# Reading a minibinder interface on a DUF2283 protein

This site on a DUF2283 domain-containing protein poses a mixed chemical problem. Its strands and loops set hydrophobic side chains among charged groups and exposed backbone, so a binder must cover the greasy parts without stranding polar groups away from water.

Target sequence: MATTKIENTLKEVYGLVSHFIKMPETKMWVDYDKEADVLYINFKRPQKATDSEMLENGVLLRYKETELVGITVLEASRGKRKENTCGKGIC

Starting design, a helical minibinder of 94 residues: GLKQEKIIKKTLKKIKKKSKEGVKKVKKEVKDEEEREYLIFMYNNALRVVSLISNQAIKAGASVKKLKKRLKREAEGYSDESQKIFDEFIALFN

Here is the predicted structure of the unmutated complex.
Amino acid sequence: MATTKIENTLKEVYGLVSHFIKMPETKMWVDYDKEADVLYINFKRPQKATDSEMLENGVLLRYKETELVGITVLEASRGKRKENTCGKGIC
Amino acid sequence: GLKQEKIIKKTLKKIKKKSKEGVKKVKKEVKDEEEREYLIFMYNNALRVVSLISNQAIKAGASVKKLKKRLKREAEGYSDESQKIFDEFIALFN
């Protein structure tokens, strides 16, 4: 039986598909810590990051050398993020 | 609350001091210039990350226990050498 929870999940998935297929990797690991309101996105496993960049909009980028290997989004439920906040290689 | 916030702020001061000590040790003991610069960079990066996440935890009213868990989770994304530095900083939250 498809419940209202399943139907709502499918609606969210439908909204995500076009964005997922545009990501720089074909495998991604996503972990949302609801209590902290922090979203973790890994593009590599293991990531082995050696550097990070902190954007003014609450986004933390993890790099291995020059390769983006992961992202941490602080206050993930915050609505609007300003796209013209520039960090290393993100404009 | 205020009790958890005070503990976090006090510990951040200890972490900053620990980072300065680590950088000094690296400058004295690591002879290879490229390796030395890399280790110093890792100390500075770990300090920035720990400070950012700790300050967010203070704003959210999180406990020290929850903060330590989040720091460990973030550290998993870094190199083995960086994780050792994160572990040094996280251990100060006792």
């Amino acid at each position: 039986m498809a419940t209202t929870k399943i139907e709502n999940t499918l609606k969210e998935v439908y909204g995500l598909v076009s964005h997922f297929i545009k990501m720089p990797e074909t495998k991604m690991w996503v972990d949302y810590d609801k209590e902290a309101d922090v979203l973790y996105i890994n593009f590599k496993r293991p990531q082995k990051a050696t550097d990070s960049e902190m954007l003014e909009n609450g986004v933390l980028l993890r790099y291995k050398e020059t390769e983006l290997v992961g992202i941490t989004v602080l206050e993930a439920s915050r609505g609007k993020r300003k796209e013209n906040t520039c960090g290393k290689g993100i404009c | 609350g205020l009790k958890q916030e005070k503990i976090i702020k006090k510990t951040l001061k200890k972490i900053k001091k620990k980072s300065k000590e680590g950088v000094k040790k690296v400058k004295k003991e690591v002879k290879d210039e490229e390796e030395r610069e890399y280790l110093i960079f890792m100390y500075n990066n770990a300090l920035r990350v720990v400070s950012l996440i700790s300050n967010q935890a203070i704003k959210a009213g999180a406990s020290v226990k929850k903060l330590k868990k989040r720091l460990k989770r973030e550290a998993e994304g870094y190199s083995d050498e960086s994780q050792k530095i994160f572990d040094e900083f996280i251990a100060l939250f006792n």

All structures and outcomes here are computational predictions, not measurements. Each step mutates the working design, the best so far, and is compared with it. Mutated positions always belong to the binder.

## The strands and their flanking loops

Step 1 is Y38F/N45E/S79T. Tyr38 rests on target Thr50, Asn45 touches target Asp51 and hydrogen-bonds to Ser52, and Ser79 pairs its backbone with target Ala49. The predicted verdict is an impaired binder. No reliable pose emerges, though a glutamate beside Asp51 could be repelled.

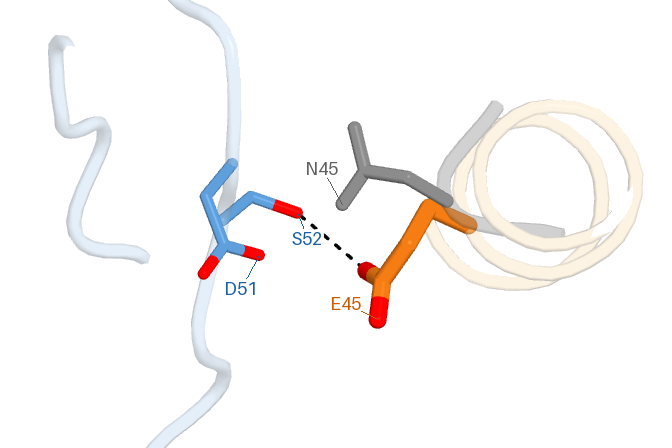
N45E beside target Asp51 and Ser52, with the old side chain gray, the new one orange and target residues blue. Dashes in these pictures mark polar contacts in a single prediction; the discussion ignores those that don't recur across predictions.

Step 2, R70Y/S79F, replaces Arg70, which lies against target Ala36, and the backbone-paired Ser79. The pair is expected to impair binding. The binder's placement is uncertain, so neither ring can be singled out.

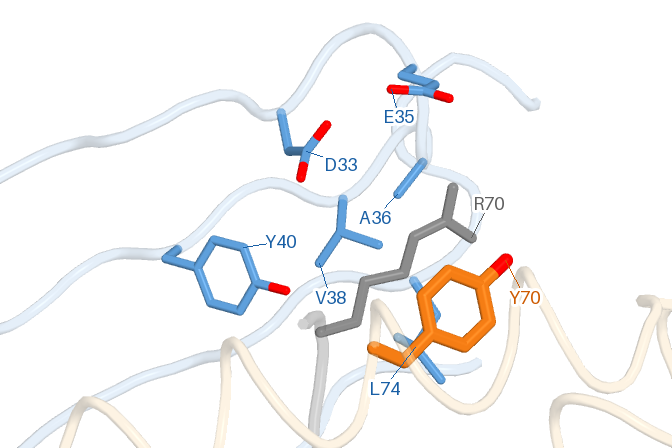
R70Y near target Ala36, Val38 and Tyr40.

Step 3, F41W/N45H/L52R, changes two neighbors of target Asp51, along with Leu52, which covers target Met54 and Leu74. Predicted binding decreases. There is no dependable pose, but putting charge on that hydrophobic patch is a plausible cost.

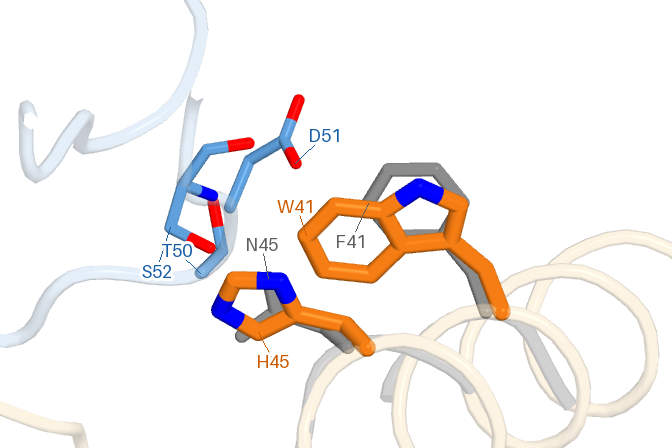
N45H and F41W, laid onto the earlier pose, near target Thr50, Asp51 and Ser52.

Step 4, F41K/V49W, alters Phe41 on target Asp51 and Val49 on target Met54. The modelled result is a weaker binder. Its position is unresolved, leaving both the lost ring at 41 and crowding at 49 as possible causes.

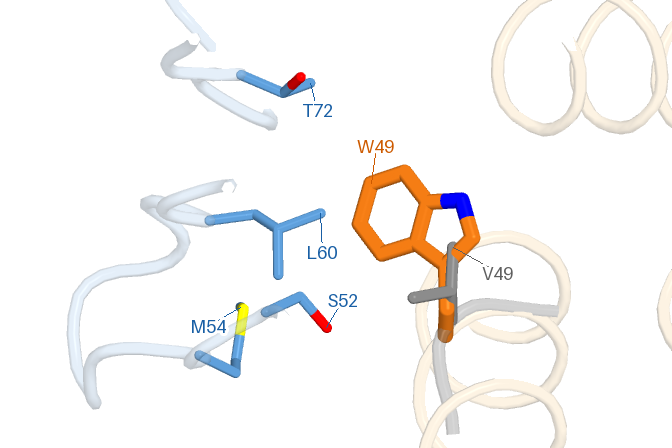
V49W near target Ser52, Met54 and Leu60.

Step 5 is Y38L/Q56W/E74S. Tyr38 touches target Thr50, Gln56 has no steady partner, and Glu74 forms a salt bridge with target Arg62 and a hydrogen bond with Thr72. These mutations are predicted to impair binding, so the start remains the working design. Without a trustworthy pose, the missing acid is only a suspect.

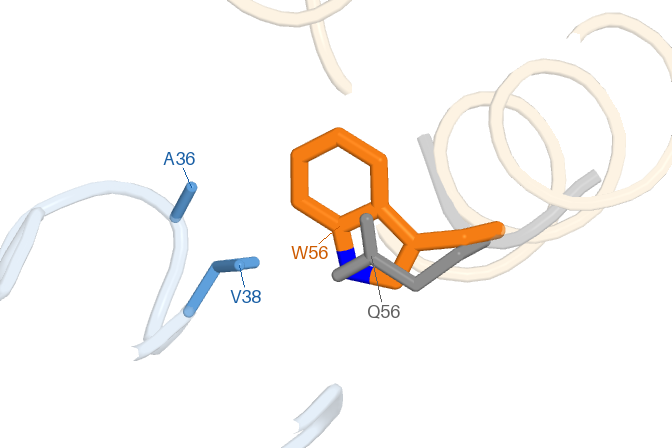
Q56W, laid onto the earlier pose, near target Ala36 and Val38.

## Helix 3 and the acidic loop

Step 6, R70M, changes only the arginine against target Ala36. Predicted binding increases greatly, and the mutation is carried forward. Met70 keeps that contact, while binder Gln56, Ala60 and Lys66 gain target Val38, Ala36 and Asp33, respectively. Some helix 2 packing on target Asp51 and Met54 is lost. An uncharged, flexible chain probably settles better against the alanine, despite the acids nearby.

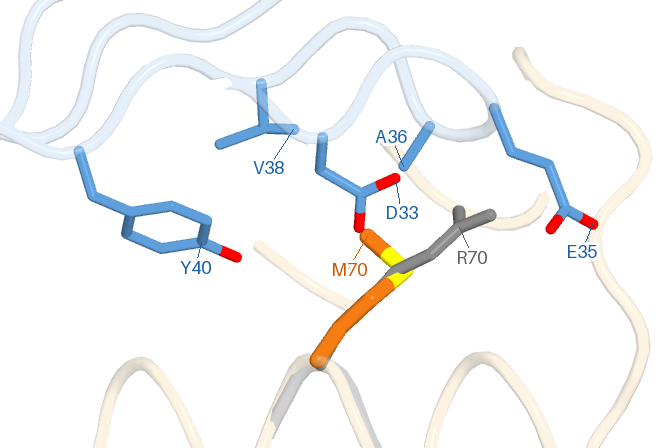
R70M near target Ala36, Val38 and Tyr40.

Step 7 is K66M/K69Y/G77F. Lys66 pairs with target Asp33 and Glu35, Lys69 has no steady contact, and Gly77 makes a backbone hydrogen bond to target Ala49. The predicted verdict is an improved binder, and all three are kept. Met66 lies on target Glu35 and Ala36, and Tyr69 hydrogen-bonds to Asp33. Phe77 meets target Tyr40, Gln47 and Arg62, while its backbone bonds to Lys48 and Ala49. Filling the space beside glycine may help, although its share is not isolated.

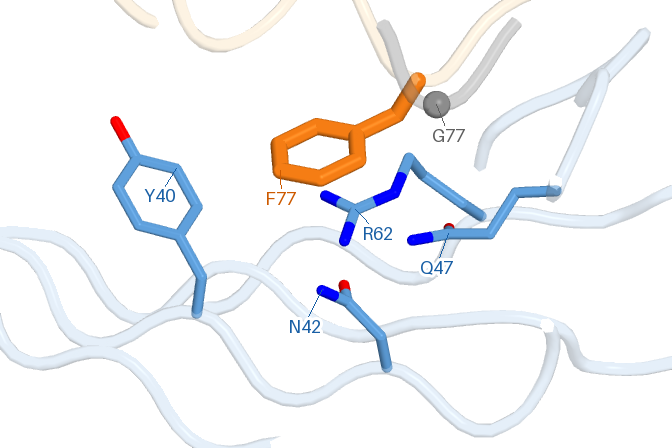
G77F among target Tyr40, Gln47 and Arg62.

Step 8, E74N, shortens and neutralizes the glutamate contacting target Leu60, Arg62 and Thr72. It is expected to impair binding severely. Asn74 retains only the Thr72 hydrogen bond, suggesting that charge and reach matter here.

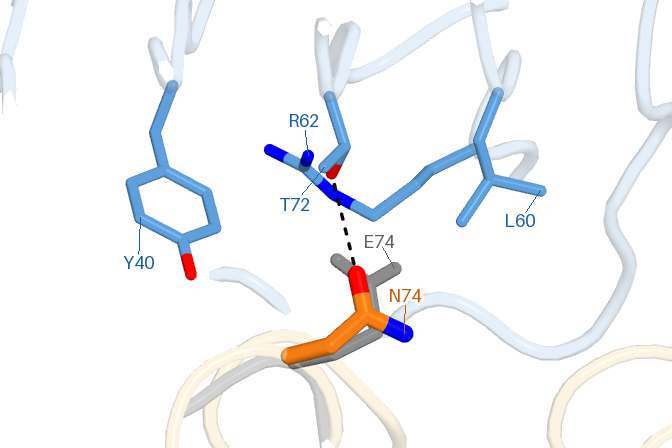
E74N near target Leu60, Arg62 and Thr72.

## The binder's loop and its neighboring helices

Step 9, A62R, replaces a loop alanine with no steady partner. Computed binding increases, and the arginine joins the working design. Binder Arg62 hydrogen-bonds to the backbone of target Glu35 and Ala36 and forms a salt bridge with Glu75. A long cation seems to suit this acidic rim.

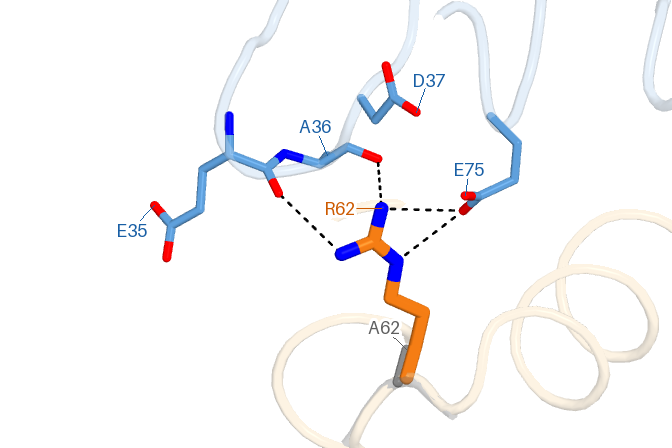
A62R near target Glu35, Ala36 and Glu75.

Step 10 is V49W/I53L/R62H. Val49 touches target Met54 and Leu60, Ile53 touches target Leu74, and binder Arg62 holds the rim. The prediction is a much weaker binder. Leu53 keeps its partner, but His62 only grazes target Ala36. Trp49 reaches target Ser52 as binder Asn45 loses its bond to that residue's backbone, so the bulky ring may disturb its neighbor.

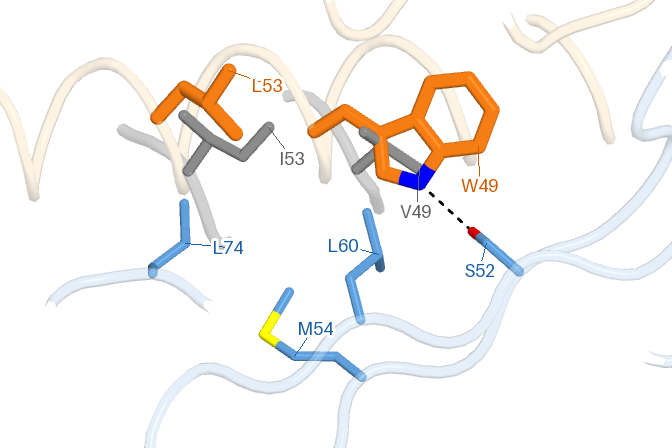
V49W and I53L near target Ser52, Met54, Leu60 and Leu74.

Step 11, R48Q/I53K, changes Arg48, which pairs with target Asp51 and leans on Met54, and Ile53 on target Leu74. It is predicted to weaken binding sharply. No convincing pose results; a lost salt bridge and a charge beside leucine could both contribute.

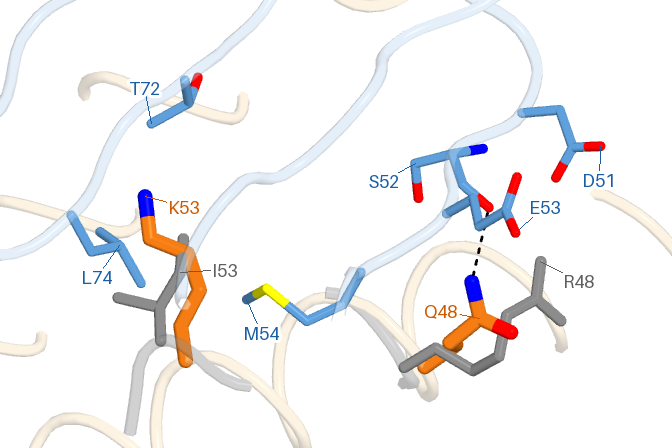
R48Q and I53K near target Asp51, Met54 and Leu74.

Step 12, I53F/R62S/M66K, alters that isoleucine, the rim arginine and the methionine on target Glu35 and Ala36. Predicted binding falls steeply. Phe53 still touches target Leu74, Ser62 has no steady partner, and Lys66 keeps only Ala36. Thinner rim contact or bulk at 53 might be responsible.

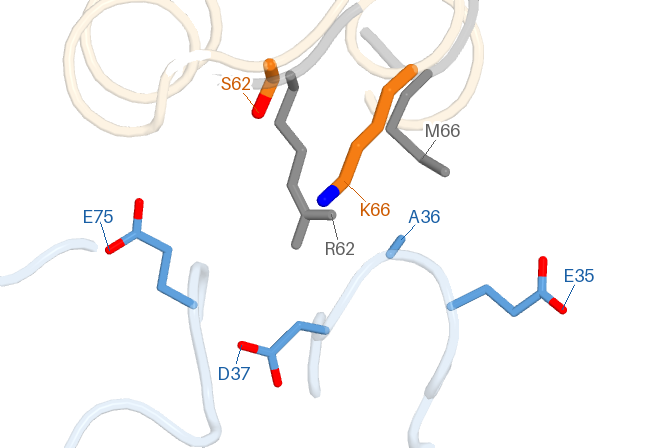
R62S and M66K near target Glu35, Ala36 and Glu75.

## Polar partners across the site

Step 13, N45R, replaces the asparagine that hydrogen-bonds to both backbone and side chain of target Ser52. The computed verdict is an impaired binder. Arg45 loses those bonds and forms a salt bridge with target Asp51, while binder Arg48 loses its own. The new charge apparently just takes over an existing pairing.

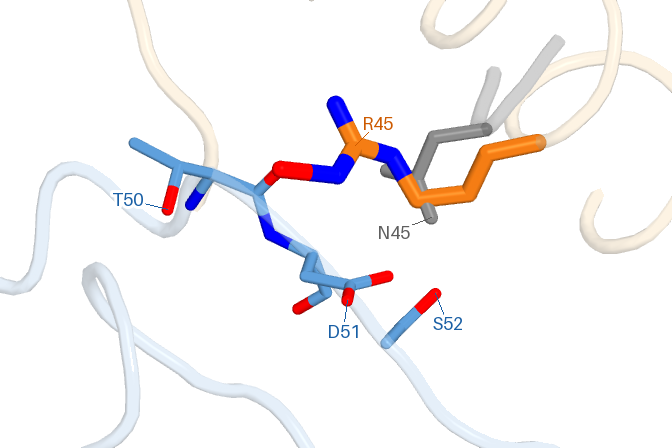
N45R beside target Asp51 and Ser52.

Step 14, E74I, puts a hydrophobic chain in place of the glutamate bonded to target Arg62 and Thr72. It is expected to impair binding greatly. Ile74 rests against target Leu60 and Thr72 but makes neither polar bond. As with asparagine, the missing salt bridge is the likely cost.

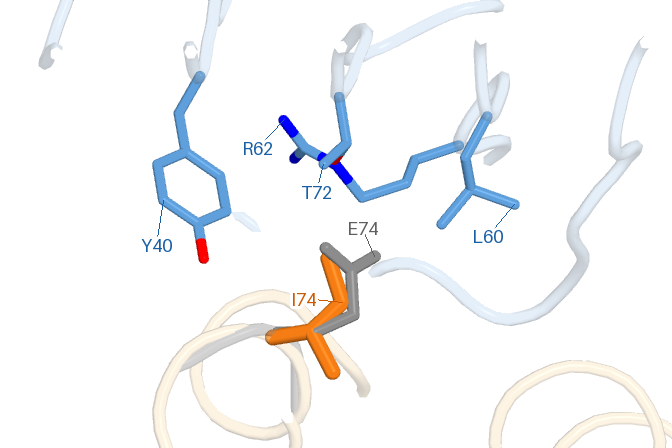
E74I near target Leu60, Arg62 and Thr72.

Step 15, R62K, swaps the binder cation contacting target Glu35, Ala36 and Glu75. Predicted binding is about the same, and arginine stays. Lysine preserves the Ala36 backbone bond and the Glu75 salt bridge, so the bond to Glu35 appears dispensable.

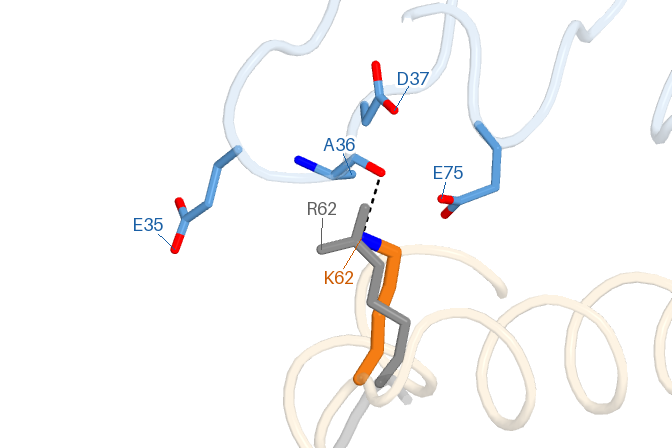
R62K near target Glu35, Ala36 and Glu75.

## The hydrophobic patch and the rim

Step 16 is M42L/L52F. Met42 lacks a steady contact, while Leu52 covers target Met54, Leu60 and Leu74. The prediction is an improved binder, and both mutations are carried forward. Leu42 meets target Thr50, and Phe52 extends its coverage to target Gly58 and Val59. Either could help by burying more surface.

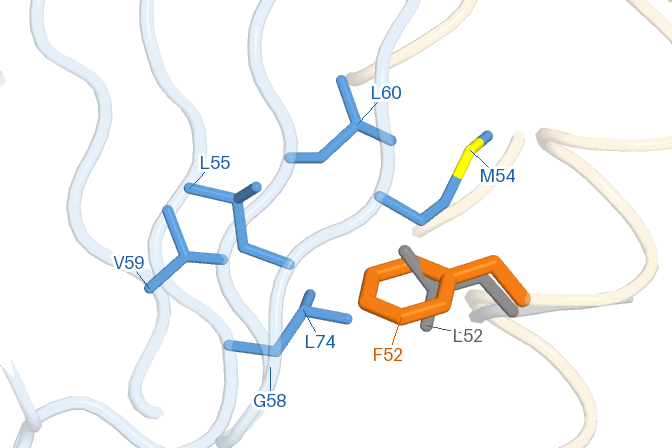
L52F among target Met54, Gly58, Val59, Leu60 and Leu74.

Step 17 is L42N/M66R/Y78Q. Leu42 sits on target Thr50, Met66 on target Glu35 and Ala36, and Tyr78 on target Ala49 and Arg62. The set is predicted to weaken binding greatly. Arg66 keeps its neighbors, but Asn42 disengages, Gln78 only brushes the target, and binder Tyr69 lets go of target Asp33. Lost packing probably adds up.

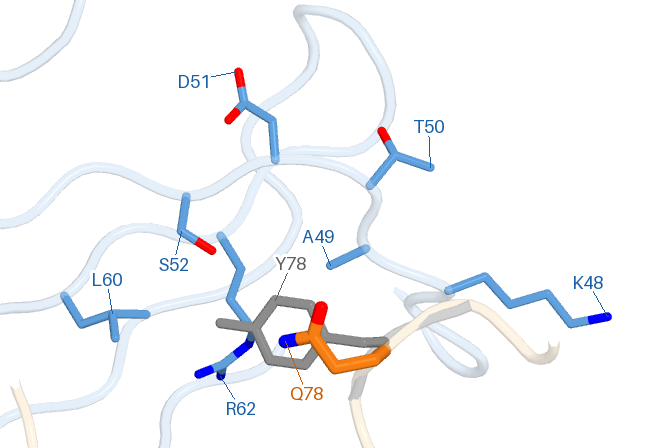
Y78Q near target Lys48, Ala49 and Arg62.

Step 18, R62A, removes the binder arginine bonded to target Ala36 and Glu75. Computed binding hardly changes, and arginine is retained. Ala62 has no steady partner, and the contacts do not explain why arginine helps in step 9 yet is dispensable here.

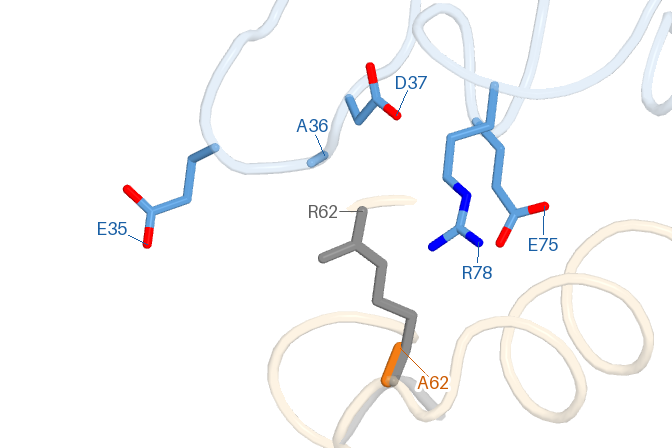
R62A near target Ala36 and Glu75.

Step 19, Y69P, replaces the tyrosine that touches and hydrogen-bonds to target Asp33. The predicted verdict is an equivalent binder, so tyrosine stays. Pro69 makes no steady contact, and binder Arg73 loses its salt bridge to Asp33. Proline usually strains a helix, but new packing may compensate: binder Ile53 on target Leu60, and binder Arg62 and Met70 on target Ala36.

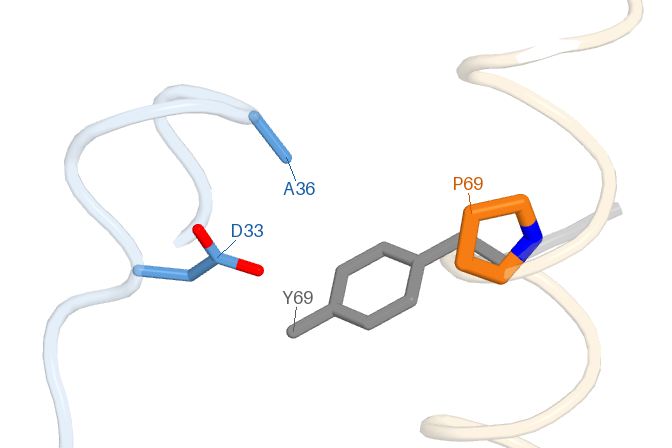
Y69P near target Asp33 and Ala36.

## The whole interface

The best design carries M42L/L52F/A62R/K66M/K69Y/R70M/G77F. Its interface is confidently modelled, and it is predicted to bind far better than the start.

Its sequence: GLKQEKIIKKTLKKIKKKSKEGVKKVKKEVKDEEEREYLIFLYNNALRVVSFISNQAIKAGRSVKMLKYMLKREAEFYSDESQKIFDEFIALFN

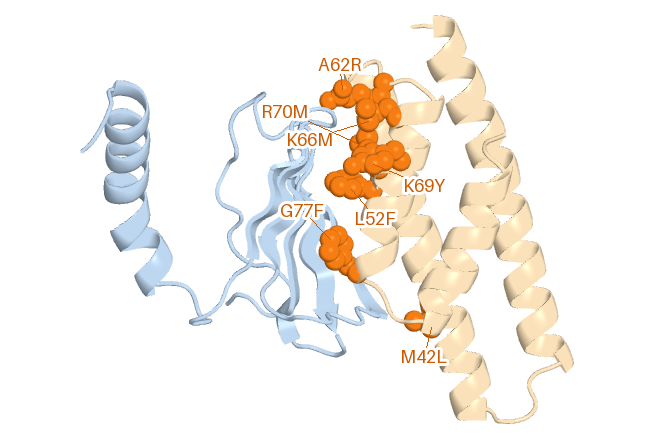
The final complex, with the target pale blue, the binder pale orange and side chains that differ from the start as orange spheres.

The predictions favor hydrophobic packing around a few precise polar contacts. Single mutations give the clearest evidence: methionine over arginine at binder position 70, glutamate at 74 facing target Arg62 and Thr72, and asparagine at 45 for target Ser52. A cation at binder position 62 helps in one background only, and Tyr69 appears replaceable.

Grouped mutations suggest, less firmly, aromatic rings at binder positions 52, 77 and 78, nonpolar chains at 42 and 66, compact hydrophobic ones at 49 and 53, and arginine at 48 for target Asp51. The predictions argue against removing the acid at 74 or replacing Asn45 with a longer charged residue and, more tentatively, against tryptophan at 49 or charge on the target's Met54, Leu60 and Leu74 patch.